Interviewer: The target is troponin C, isoform 2, from Pancrustacea: MFDQKKTGSIEVNKVAAILNTMGQQFDDDELKTLCDSKAKDGKLDFNSFLSVASSFLEEEDDEAMQQELKEAFRLYDKEGNGYITTQVLKEILKALDDKLTPDDLDCIVEEVDTDGSGTLDFDEFMEMMTG

The starting minibinder is: SSKEKAEKIFLEILNKLLDGDYSKDEIEKLFKEVMKTDKKYSVRARFLAALLITRVMTGGSLKYILKFLFKLVMRIAQ

Structure prediction before any mutation:
Amino acid sequence: MFDQKKTGSIEVNKVAAILNTMGQQFDDDELKTLCDSKAKDGKLDFNSFLSVASSFLEEEDDEAMQQELKEAFRLYDKEGNGYITTQVLKEILKALDDKLTPDDLDCIVEEVDTDGSGTLDFDEFMEMMTG
Amino acid sequence: SSKEKAEKIFLEILNKLLDGDYSKDEIEKLFKEVMKTDKKYSVRARFLAALLITRVMTGGSLKYILKFLFKLVMRIAQ
């Protein structure tokens, strides 16, 4: 049973589940103590949640993160070229949200194509997603 | 502010994911609100939404998607 009136807070009893879902290890008593010290009515606001989570977040295995992003990239680099052209990127973005205007697409692509190469390779995609 | 709005949307996404009570349309709606708060991260948000929806629909792990979402919200909140 979860709080159905959540507007900018999260219940303390959910924090352990979030950390477990993110693959983080923690001592239950230490987590409870830290959460209780910051909670108001059994809930954490965003800044309090961020503070608690940051205490327990560990560096991830780069190989596993790269594999996850490679699978995502392959959805859009079907031919396995190792890159997506800015024109293909516009087509993909429009397929995800057909309300994007040509001006919207140009702005988005300019943000992604920082060196003006006309392509987005996997390393650039990874930097965009993690940076 | 857009910072506070992004923070509230993030917590709403987390609550929905933990409850297991969400749809593709609800996830898209929430990410569109994030994109309205900061156009700079629009591409990142769209790919994150696609990844999240894919993992939810296939029953896959949410581990890295939650980490990517957390990093995105921190960038918007800065």

Designer: Every structure here, and every gain, loss or lack of change, is computed rather than measured.

Interviewer: Binder F47, in helix 3, sits against target Y76, L89, I92, F125, M128 and M129. Would you expect F to M at position 47 to destabilise the complex?

Designer: No, the complex is likely stabilised considerably, and this becomes the running best. M47 keeps target L89, I92, M128 and M129 but leaves the aromatics. A flexible side chain may fit this hydrophobic pocket better than a rigid ring.

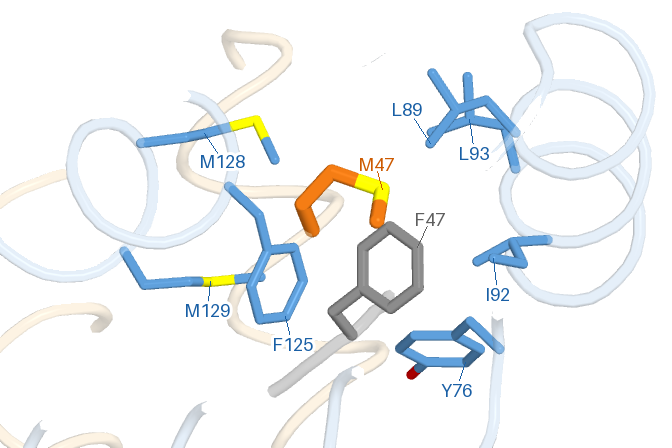
F to M at position 47, old side chain gray and new orange, with target residues including L89, I92, M128 and M129 in blue. Each close-up shows one of several predicted models, with close polar atoms joined by dashes; some don't hold up in repeat predictions, and the text doesn't count them.

Interviewer: Binder R44, in helix 3, touches target M128 and hydrogen-bonds to its backbone. Is R to K at position 44 expected to keep, gain or lose binding?

Designer: Likely to keep it, so the running best stands. Lysine still touches M128 without the hydrogen bond, suggesting that bond is dispensable.

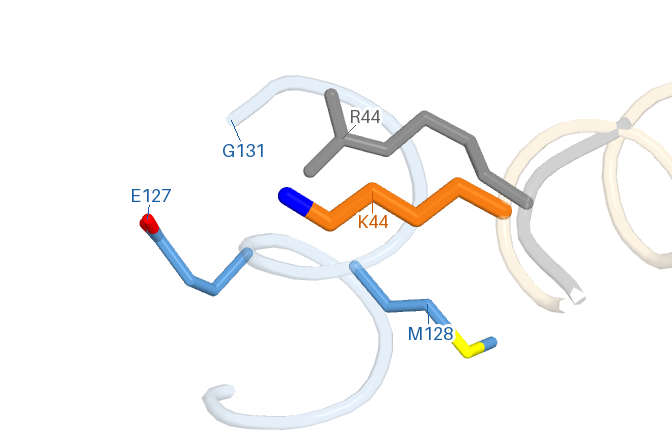
R to K at position 44, with target E127, M128 and G131.

Interviewer: Binder F10, in helix 1, rests on target F46. Does F to L at position 10 impair binding?

Designer: No, it improves predicted binding and is carried forward. Leucine also meets F46, and contacts appear elsewhere, including binder K8 with target G8. The smaller side chain may let the helix settle better.

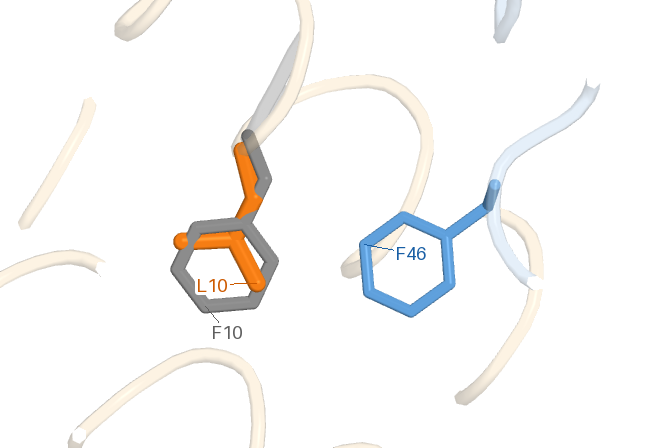
F to L at position 10, with target F46.

Interviewer: With binder K8 in helix 1 touching target G8, would you expect K to N at position 8 to destabilise the complex?

Designer: No, stability likely stays the same, and lysine remains. Asparagine only grazes G8, so that contact probably contributes little.

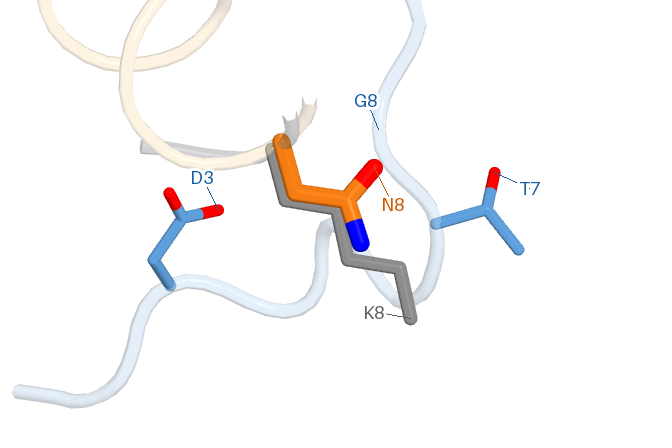
K to N at position 8, with target D3, T7 and G8.

Interviewer: Binder A77, in helix 4, scarcely reaches target F46 and L50. Should A to F at position 77 keep, gain or lose binding?

Designer: Likely keep it, so alanine stays. The ring reaches F46, but helix 1 loses contacts, including binder L10 with that same residue. The changes may cancel.

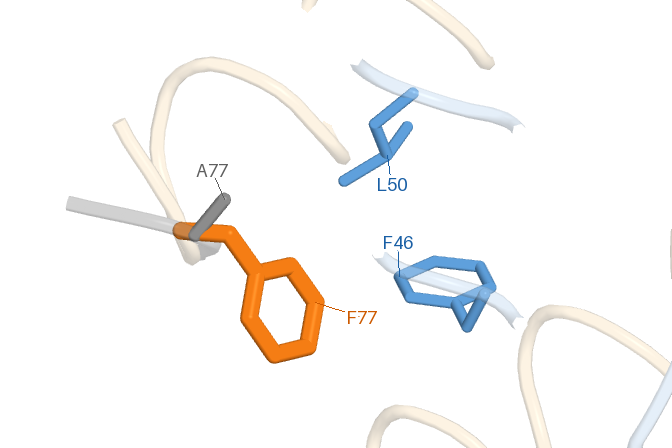
A to F at position 77, with target F46 and L50.

Interviewer: Binder L11, in helix 1, lies against target G8, S9 and F46. Does L to F at position 11 impair binding?

Designer: No, predicted binding is left intact, and leucine is retained. Phenylalanine adds target I10, D45 and F49, but the contacts don't explain why this brings no benefit.

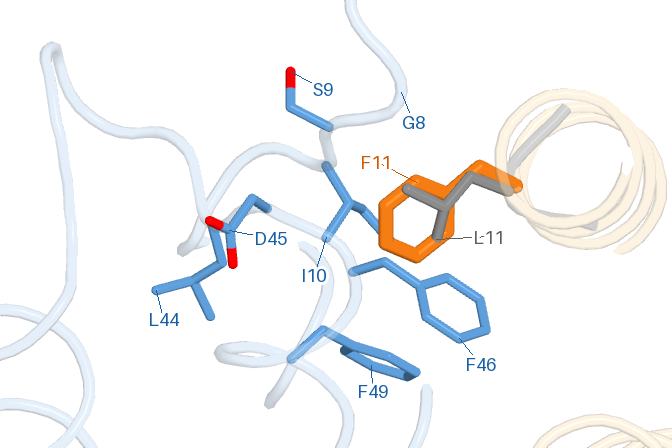
L to F at position 11, with target G8, S9, I10, D45, F46 and F49.

Interviewer: Binder A49, in helix 3, just brushes target L96. Would you expect A to W at position 49 to destabilise the complex?

Designer: Yes, it is likely destabilised severely, and the substitution is dropped. Tryptophan still only brushes L96, while binder L10, L14 and K36 lose contacts. Its bulk may disturb how the binder's helices sit together.

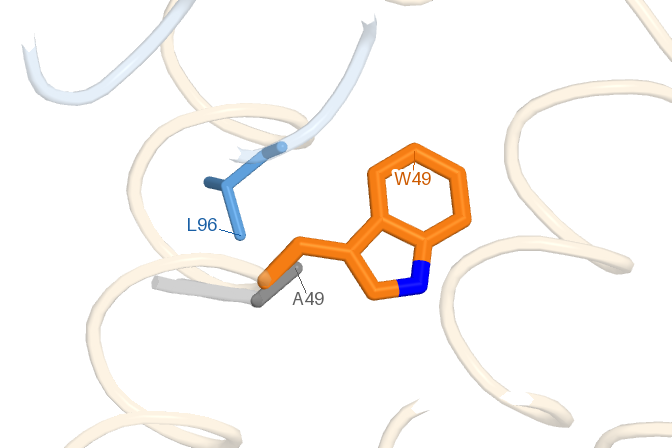
A to W at position 49, with target L96.

Interviewer: Binder E7, in helix 1, touches target F46. Is E to F at position 7 expected to keep, gain or lose binding?

Designer: Likely to lose a great deal, so glutamate stays. The ring meets target F46 and L50, but binder L10 leaves F46, and binder L14 leaves target I10 and I18. It may push helix 1 out of place.

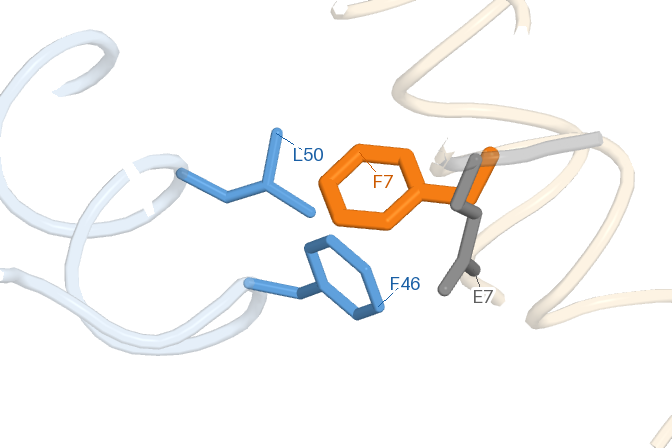
E to F at position 7, the old binder overlaid on the new pose, with target F46 and L50.

Interviewer: Binder L14, in helix 1, nestles among target I10, I18 and F49. Does L to M at position 14 impair binding?

Designer: No, modelled binding holds, and the running best is unchanged. Methionine loses I10 but keeps I18 and F49, apparently enough hydrophobic contact.

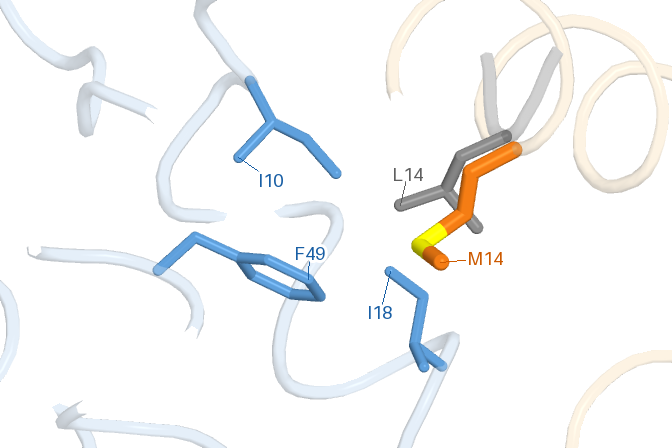
L to M at position 14, with target I10, I18 and F49.

Interviewer: Binder V73, in helix 4, contacts target F46 and L50. Would you expect V to M at position 73 to destabilise the complex?

Designer: No, it is likely stabilised, and this design becomes the running best. Methionine keeps both and adds target F49. Its length probably fills this hydrophobic patch better, and it generally suits helices better than valine.

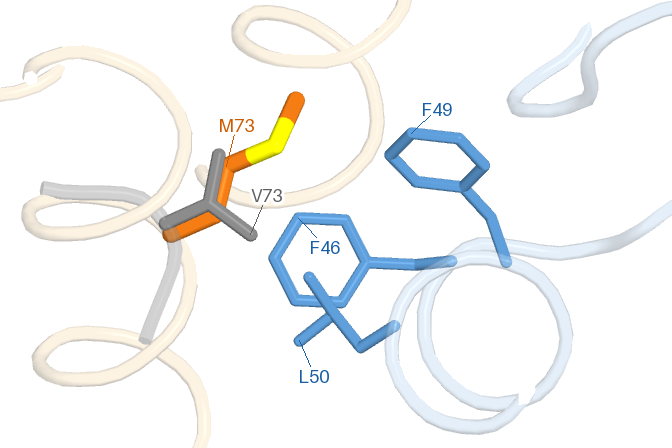
V to M at position 73, with target F46, F49 and L50.

Interviewer: Binder E7 still leans on target F46. Should E to K at position 7 keep, gain or lose binding?

Designer: Likely keep it, and glutamate remains. Lysine touches F46 and hydrogen-bonds to target N47. Either charge is tolerated, so phenylalanine's problem is probably its bulky ring.

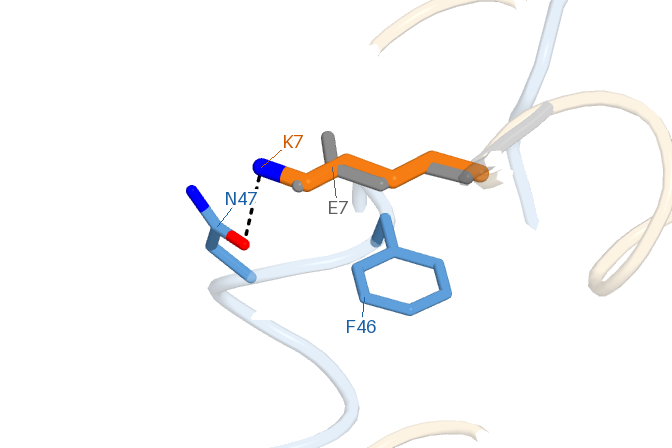
E to K at position 7, with target F46 and N47.

Interviewer: Binder L66, in helix 4, meets target T21 and M22. Does L to K at position 66 impair binding?

Designer: No, predicted binding is preserved, and leucine stays. Lysine keeps both contacts and hydrogen-bonds to T21. Its carbon chain may stand in for leucine, while binder L62 and K63 losing T21 may offset the new bond.

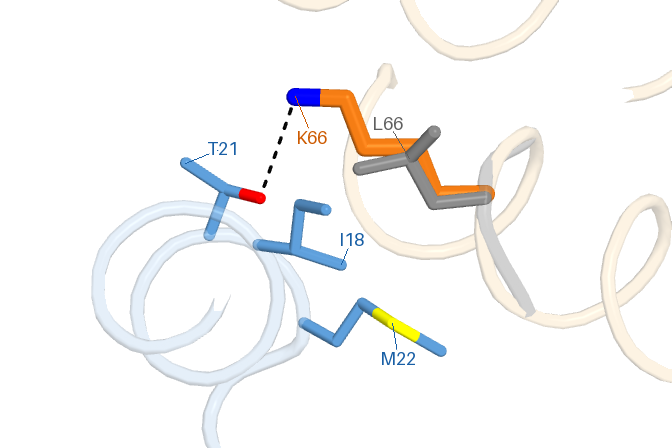
L to K at position 66, with target I18, T21 and M22.

Interviewer: Binder L48, in helix 3, rests against target M129. Would you expect L to I at position 48 to destabilise the complex?

Designer: No, stability is likely unchanged, as is the running best. Isoleucine also meets M129, which seems to accept either branching pattern.

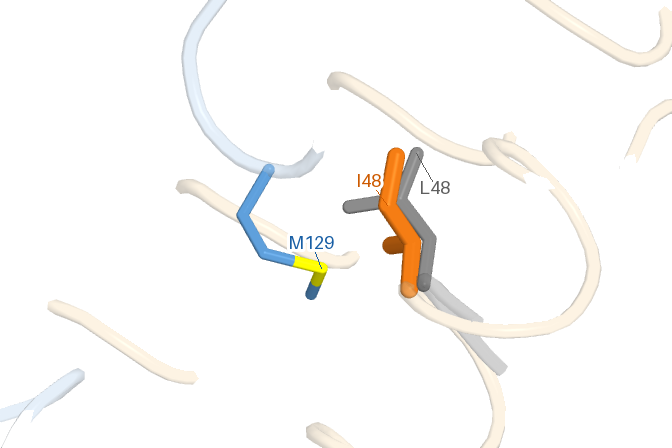
L to I at position 48, with target M129.

Interviewer: Binder L62, in helix 4, touches target T21. Is L to Q at position 62 expected to keep, gain or lose binding?

Designer: Likely to keep it, and leucine is retained. Glutamine still touches T21, whose partly polar side chain may not need a hydrophobic partner.

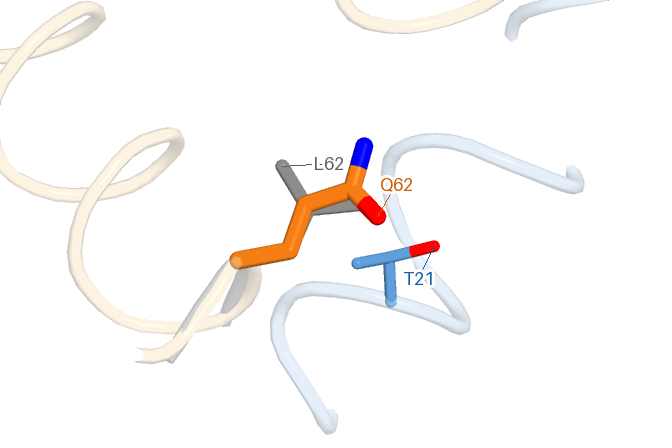
L to Q at position 62, with target T21.

Interviewer: Binder K36, in helix 2, lies against target D97. Does K to R at position 36 impair binding?

Designer: No, computed binding is about the same, so lysine stays. Arginine keeps the contact, and its positive charge presumably suits this acidic loop equally well.

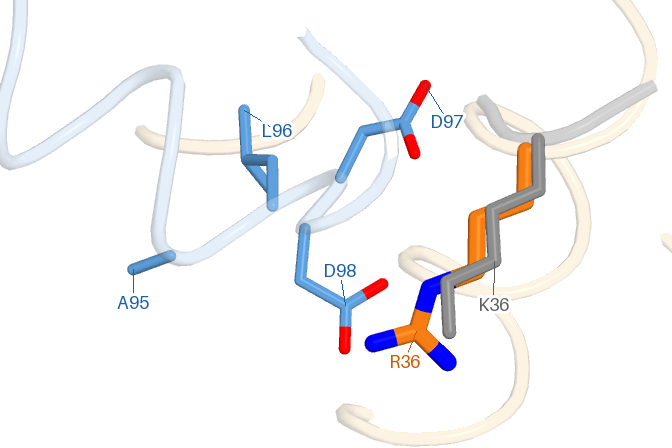
K to R at position 36, with target A95, L96, D97 and D98.

Interviewer: Binder K16, in helix 1, has no consistent contact with the target. Would you expect K to E at position 16 to destabilise the complex?

Designer: No, stability likely stays the same, and the substitution is not kept. Glutamate finds no lasting partner either, probably why reversing the charge matters little.

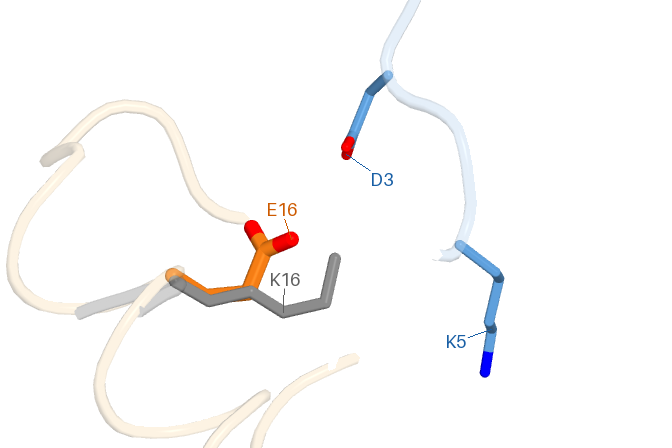
K to E at position 16, with target D3 and K5.

Interviewer: Which design is best overall?

Designer: The one combining F to M at position 47, F to L at position 10 and V to M at position 73, predicted to bind far better than the start: SSKEKAEKILLEILNKLLDGDYSKDEIEKLFKEVMKTDKKYSVRARMLAALLITRVMTGGSLKYILKFLFKLMMRIAQ

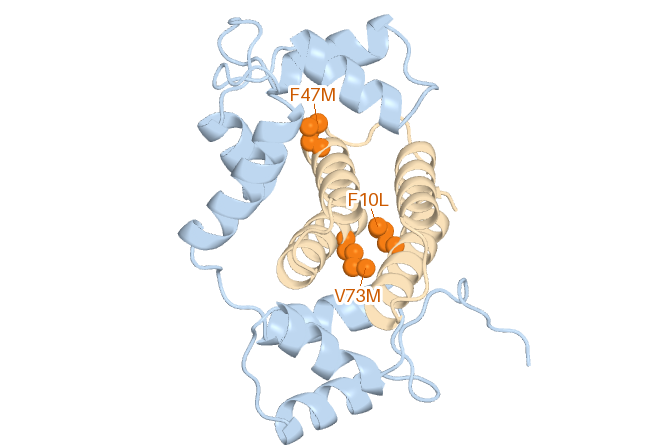
The final complex, target pale blue and binder pale orange, with side chains that differ from the start as orange spheres.

Interviewer: What does this target want from a binder?

Designer: The predictions favor non-aromatic hydrophobic side chains at two patches. Binder M47, the largest gain, sits among target L89, I92, M128 and M129. Binder L10 and M73 share target F46, with M73 extending to F49 and L50. Around these, binder D19, R46, R55 and K67 form modelled salt bridges with target K14, D97, E68 and E60 respectively, though no substitution tests them.

Binder positions 8, 16, 62 and 66 tolerate the polar replacements tried, and 14, 36, 44 and 48 accept conservative ones. Extra contact alone is not enough, since phenylalanine at 11 or 77 brings no predicted gain. The predictions favor keeping 49 small and 7 flexible and polar, avoiding bulky aromatics at both.